Student: The target is a VOC domain-containing protein from Pseudomonadota: MSHQISMTIDVADLTGAMDFYVGALSCDMKKKYSDGWAVVAAGGVNINLVEQPAGSVAAADHKRSYQRHWTPVHLDFGVENVPAAMELVKEHGGTVEGHVTSDGSDFAHCADPFGNGFCLVKT
The starting binder is a nanobody, numbered sequentially along its chain: QVQLVESGGGLVQAGGSLRLSCAASGSTSNMIARGWYRQAPGKERELVAAIMFDGTTIYADSVKGRFTISRDNAKNTVYLQMNSLKPEDTAVYYCNFDGENGEKGDGAIDEYWGKGTPVTVSS

Folding the sequences together gives this model.
Amino acid sequence: MSHQISMTIDVADLTGAMDFYVGALSCDMKKKYSDGWAVVAAGGVNINLVEQPAGSVAAADHKRSYQRHWTPVHLDFGVENVPAAMELVKEHGGTVEGHVTSDGSDFAHCADPFGNGFCLVKT
Amino acid sequence: QVQLVESGGGLVQAGGSLRLSCAASGSTSNMIARGWYRQAPGKERELVAAIMFDGTTIYADSVKGRFTISRDNAKNTVYLQMNSLKPEDTAVYYCNFDGENGEKGDGAIDEYWGKGTPVTVSS
Repeated sequence: MSHQISMTIDVADLTGAMDFYVGALSCDMKKKYSDGWAVVAAGGVNINLVEQPAGSVAAADHKRSYQRHWTPVHLDFGVENVPAAMELVKEHGGTVEGHVTSDGSDFAHCADPFGNGFCLVKT
Repeated sequence: QVQLVESGGGLVQAGGSLRLSCAASGSTSNMIARGWYRQAPGKERELVAAIMFDGTTIYADSVKGRFTISRDNAKNTVYLQMNSLKPEDTAVYYCNFDGENGEKGDGAIDEYWGKGTPVTVSS
């Protein structure tokens, strides 16, 4: 029996986060609980978007920062058209950091407006 | 398949306290949020407090510092401790659990609601 999991993305601004995840990444808006908490879905997976101020304590003495950072965990978003999705990412305040098209691969390294890295992957 | 029963409401003088309880029956292993809403006569139902799956709590601005939400997973119960009550807190209080609907596979959320427990705060 596997445990339940949940996914949470801390964001500096919930309105901007909903614009990015719904508008750029085609997530479905599921429920807004407050001005600082909403749930979106990607591929049937629920993601909590939670507004937390920069500098607030996240865990122990680690403080939240929305500067671009590297982390050993990231999301992959499957899309039909990687170049088109890259343009939507840029239009909604994200960043495209690289695009690899070789040997049948088509994927892009991106960041959301809150410094979180993710990939766009051709399906 | 989840039934919620609220208790602990009643009449209390301004400045007093009440503790609401919400006992759940049925499976709650798929719950992503648990909380309390209230509805005063002629007004929209509003969120009072909620607990996310990870234990993070959210409160309406009007109750911050006075109300505390908590849970007892062993008893499958959620509580709302209401201190320093004001006449403006007069409402019917509803327990709400939100669960993921795995059958649809699209991130759908099933909302479960109690019948409500009235709270009247006299001046």
All structures and binding outcomes here are computed predictions, not measurements.

Does changing the binder's methionine 31 to asparagine, phenylalanine 53 to leucine and asparagine 96 to aspartate hurt binding?

Tutor: Yes, predicted binding suffers badly. In the parent sequence, Met31 makes a backbone hydrogen bond to target Gln4, Phe53 rests against target Gln4, Ile5 and Ser6, and Asn96 grazes target Lys31. The mutant cannot be placed reliably, and no single change can be blamed.

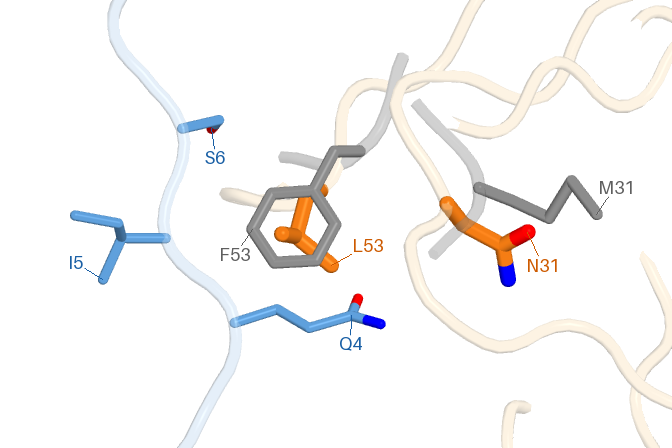
Methionine 31 to asparagine and phenylalanine 53 to leucine, with old side chains gray, new ones orange, and target Gln4, Ile5 and Ser6 blue. These views use one predicted model apiece and draw its polar contacts as dashes; the text follows the consensus of the predictions, so the two can differ.

Student: How does isoleucine 32 to arginine compare with the parent sequence in affinity?

Tutor: It is predicted to fall far short. Binder Ile32 lightly touches target Gln4, Tyr33 and Asn46, while the mutant has no dependable binding position. A long, charged side chain may not fit here.

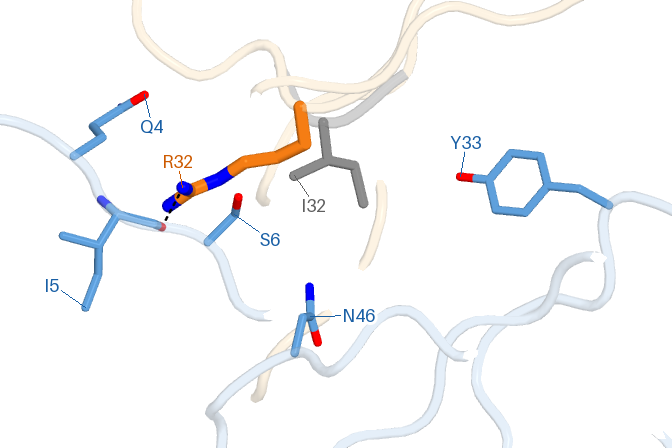
Isoleucine 32 to arginine, near target Gln4, Tyr33 and Asn46.

Student: Does binding survive phenylalanine 53 to leucine and aspartate 54 to threonine intact?

Tutor: No, it weakens in the prediction. Leu53 leaves target Gln4 and Ile5 and only brushes Ser6, while position 54 trades a faint contact with target Thr8 for one with Trp37. Losing the broad aromatic ring may be the cost, though neither change is tested alone.

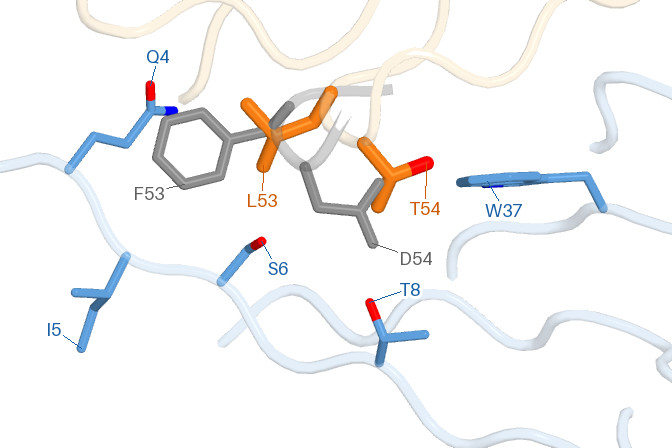
Phenylalanine 53 to leucine and aspartate 54 to threonine, with target Gln4, Ile5, Ser6, Thr8 and Trp37.

Student: Will glycine 99 to lysine and glutamate 100 to arginine let the binder engage more strongly?

Tutor: Yes, more strongly as modelled, and both enter the parent sequence. In CDR3, position 99 has no steady target contact before or after. Glu100's hydrogen bond to target Asn46 gives way to glancing contacts from Arg100. Elsewhere, binder Met52 gains target Tyr33, and binder Phe53 exchanges target Gln4 for Trp37 and Asn48, so the benefit may be indirect.

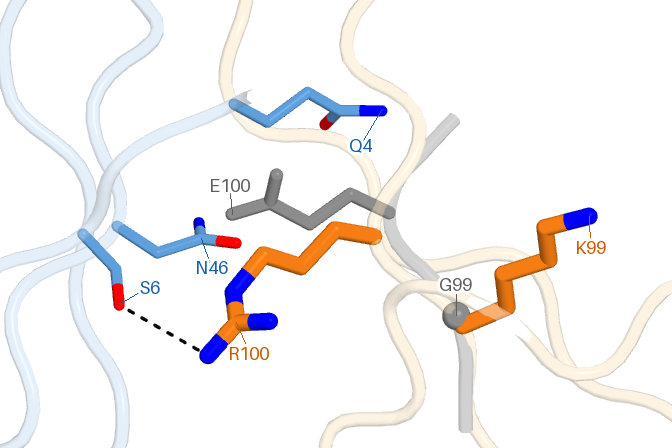
Glycine 99 to lysine and glutamate 100 to arginine, with target Gln4, Ser6 and Asn46.

Student: Which direction does binding move with methionine 52 to tyrosine, isoleucine 58 to valine and glycine 105 to serine?

Tutor: Sharply downward, by prediction. Binder Met52 and Ile58 both lie against target Trp37 in the parent sequence, and Gly105 skims target Gly43 and Gly44. Tyrosine might crowd the tryptophan, but the mutant yields no trustworthy complex to confirm that.

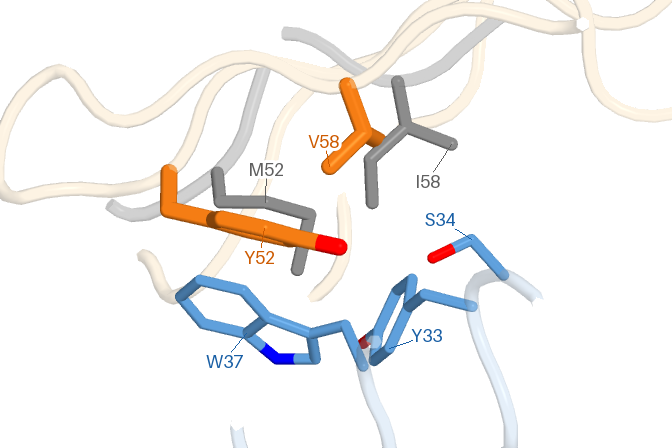
Methionine 52 to tyrosine and isoleucine 58 to valine, with target Tyr33, Ser34 and Trp37.

Student: Would methionine 52 to leucine and glycine 102 to leucine help or hurt?

Tutor: They hurt predicted binding greatly. Leu52 keeps target Trp37, and Leu102 settles against target Gln4. However, binder positions 32, 33 and 52 all lose their packing against target Tyr33. The contacts alone do not explain so large a drop.

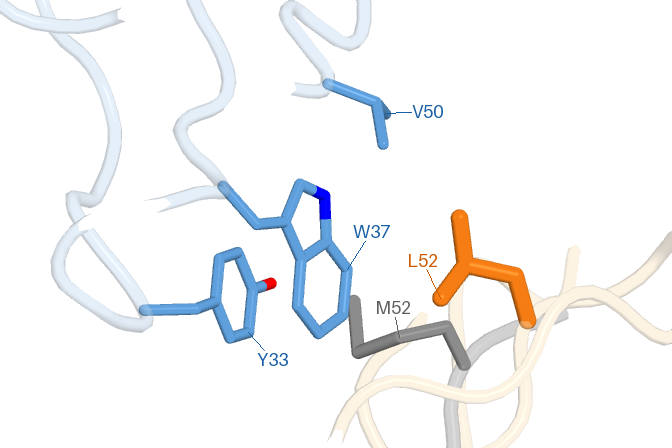
Methionine 52 to leucine, with target Tyr33, Trp37 and Val50.

Student: Before I order methionine 52 to leucine with aspartate 54 to asparagine, does that pair hurt binding?

Tutor: No, it is predicted to be essentially neutral, and the parent sequence stays. The binder shifts: Leu52 exchanges target Tyr33 for Asn48, and Asn54 leaves target Trp37 to hydrogen-bond with Thr8. Gains and losses seem to balance.

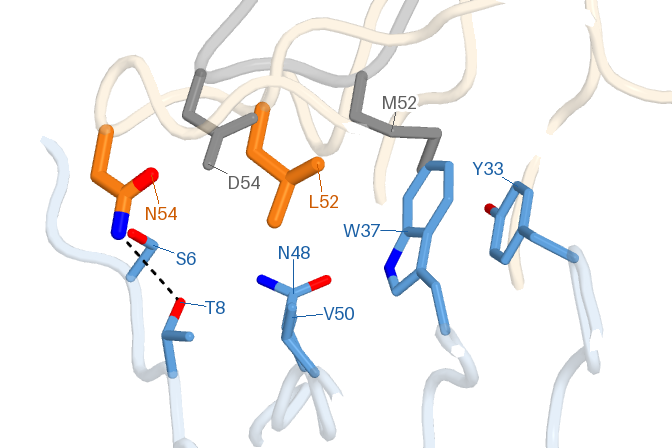
Methionine 52 to leucine and aspartate 54 to asparagine, with target Thr8, Tyr33, Trp37 and Asn48.

Student: How does the mutant with isoleucine 32 to phenylalanine, isoleucine 58 to valine and isoleucine 109 to phenylalanine compare?

Tutor: Its computed affinity falls short of the parent sequence. Phe32 adds contacts with target Val39 and Asn48, but the shorter Val58 loses target Trp37, and Phe109 loses target Lys30. Those losses may outweigh the new packing.

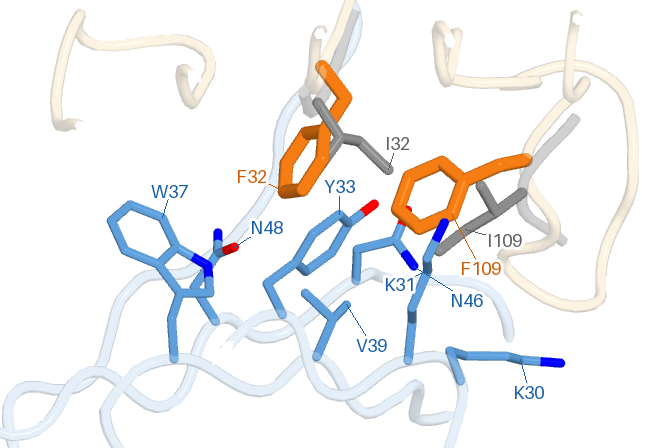
Isoleucines 32 and 109 to phenylalanine, with target Lys30, Tyr33, Val39 and Asn48.

Student: Does binding survive methionine 52 to leucine, arginine 100 to threonine and glycine 102 to leucine?

Tutor: Yes, predicted binding improves, and all three are carried forward. Thr100 hydrogen-bonds to target Asn46, which arginine only grazes. Leu52 lies against target Trp37 and Asn48, and Leu102 has no lasting contact. The two leucines fare very poorly without it, so threonine makes the difference in this background, perhaps because its short polar side chain suits the asparagine's amide.

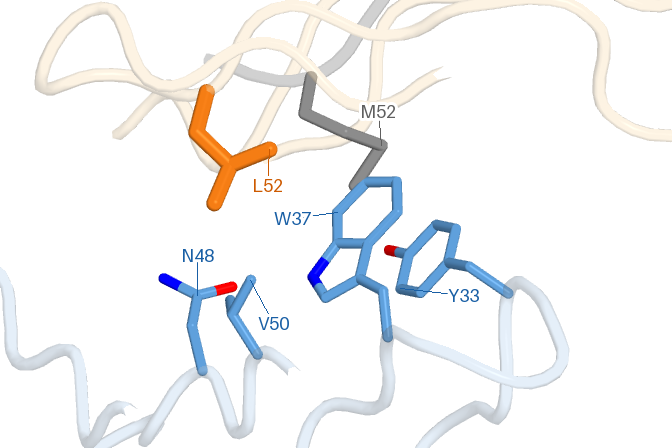
Methionine 52 to leucine, with target Tyr33, Trp37, Asn48 and Val50.

Student: Will arginine 34 to methionine make the binder engage more strongly?

Tutor: Yes, more strongly in the prediction, so Met34 joins the parent sequence. Neither side chain touches the target consistently. Binder Phe53 gains packing against target Ser6, but the contacts offer no direct explanation.

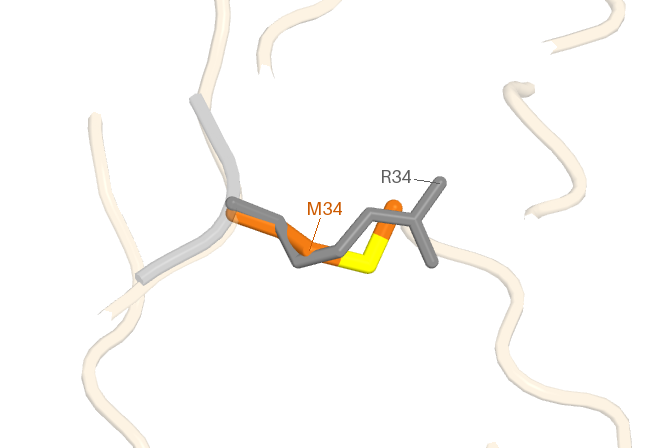
Arginine 34 to methionine, with no target residue close enough to draw.

Student: Which way does binding move with threonine 56 to valine, glycine 105 to leucine and aspartate 106 to glutamine?

Tutor: Steeply downward, as computed. Position 56 still skims target Val50 and Gln52, and Leu105 loses a faint contact with target Gly44. Gln106 rests on target Gly43 and Gly44, giving up Asp106's backbone hydrogen bond to target Lys30, which may anchor CDR3.

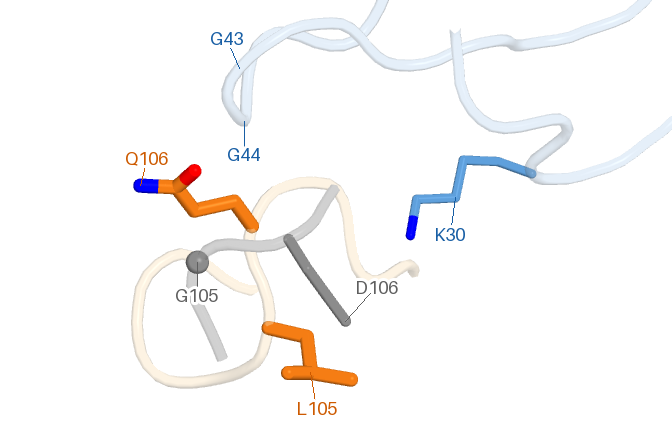
Glycine 105 to leucine and aspartate 106 to glutamine, with target Lys30, Gly43 and Gly44.

Student: Would isoleucine 58 to glutamate help or hurt the interaction?

Tutor: It is expected to hurt severely. Glu58 still touches target Trp37 and adds a hydrogen bond to Ser34, but binder Leu47 loses that tryptophan, and binder Asn30 and Met31 lose their backbone bonds to target Gln4. Burying a charge beside an aromatic ring probably costs more than the new bond repays.

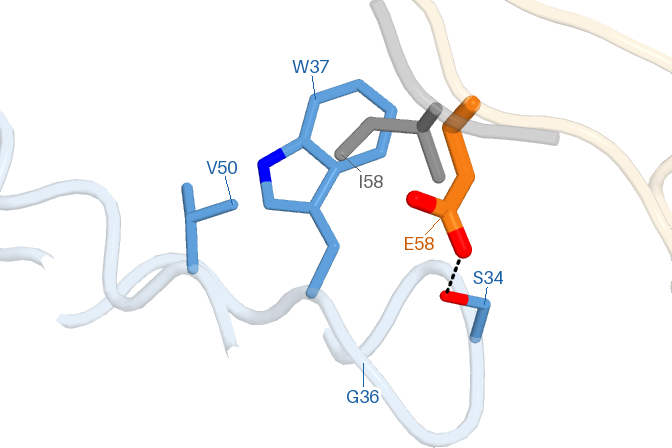
Isoleucine 58 to glutamate, with target Ser34, Gly36, Trp37 and Val50.

Student: Does combining aspartate 54 to phenylalanine, isoleucine 58 to serine and aspartate 98 to tyrosine hurt binding?

Tutor: Yes, modelled binding suffers heavily, and no convincing complex emerges. Binder Asp54 has only light contacts, but Ile58 covers target Trp37, and Asp98 forms a salt bridge with target Lys31 and a hydrogen bond with Tyr33. Removing either the hydrocarbon or that charge could be costly.

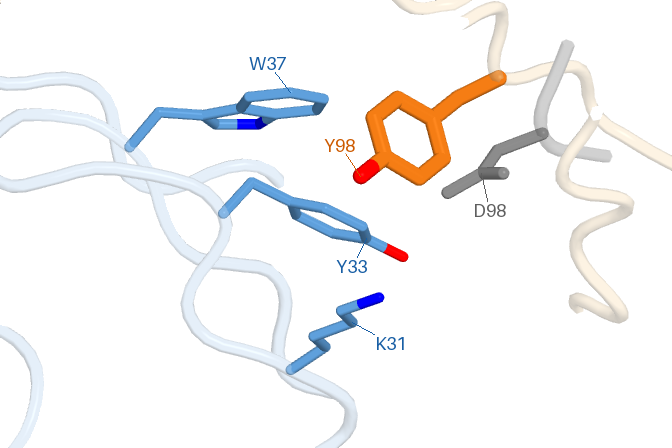
Aspartate 98 to tyrosine, with target Lys31, Tyr33 and Trp37.

Student: How do leucine 52 to methionine, isoleucine 58 to phenylalanine and threonine 100 to histidine together compare with the parent sequence?

Tutor: They fall far short in predicted affinity. Each keeps its target partners and finds more: Met52 reaches target Val50, Phe58 reaches target Ser34, Gly36 and Val50, and His100 bonds to target Gln4. Yet binder Asn30 and Met31 lose their backbone bonds to Gln4, and binder Leu47 loses target Trp37. The added bulk may unseat the binder.

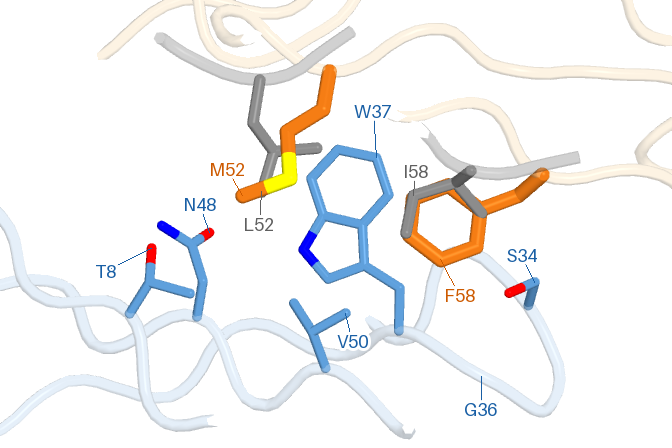
Leucine 52 to methionine and isoleucine 58 to phenylalanine, with target Ser34, Gly36, Trp37, Asn48 and Val50.

Student: Does binding survive isoleucine 58 to aspartate and aspartate 106 to alanine intact?

Tutor: No, it is predicted to weaken drastically, leaving the binder's placement uncertain. The changes replace Ile58, which meets target Trp37, and Asp106, which bonds to target Lys30. As with glutamate, an acid at 58 may be unsuitable, though this pair does not isolate it.

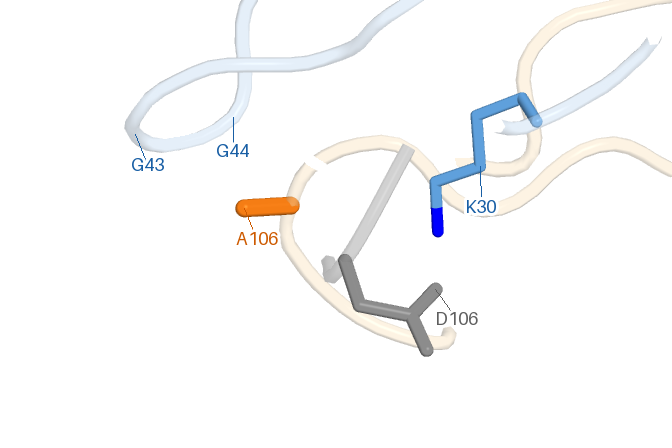
Aspartate 106 to alanine, with target Lys30, Gly43 and Gly44.

Student: Which design is best overall?

Tutor: The one carrying Met34, Leu52, Lys99, Thr100 and Leu102, predicted to bind far better than the start: QVQLVESGGGLVQAGGSLRLSCAASGSTSNMIAMGWYRQAPGKERELVAAILFDGTTIYADSVKGRFTISRDNAKNTVYLQMNSLKPEDTAVYYCNFDKTNLEKGDGAIDEYWGKGTPVTVSS

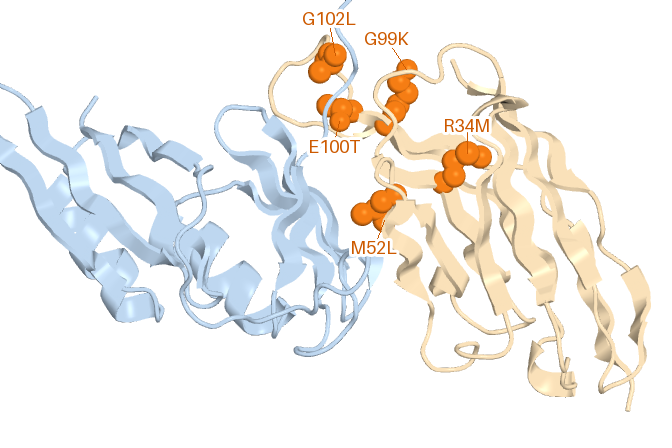
The final complex, with the target pale blue, the binder pale orange, and side chains that differ from the start as orange spheres.

Student: What does this target want from a binder?

Tutor: The predictions favor compact hydrophobic side chains around target Trp37, supplied by binder Ala33, Leu47, Ala50, Leu52 and Ile58, plus an aromatic Phe53 against target Gln4, Ile5 and Ser6. They favor acidic binder Asp98 and Glu111 facing target Lys31, a small polar Thr100 for target Asn46, and methionine over arginine at binder position 34. The best design also has backbone bonds from binder Asn30 and Met31 to target Gln4, and from binder Asp106 to target Lys30.

They disfavor arginine at binder position 32 and an acid at 58. Every mutant replacing Ile58, Phe53, Asp98 or Asp106 fares worse, although mostly alongside other changes, and bulkier residues that add contacts do not assure better predicted binding.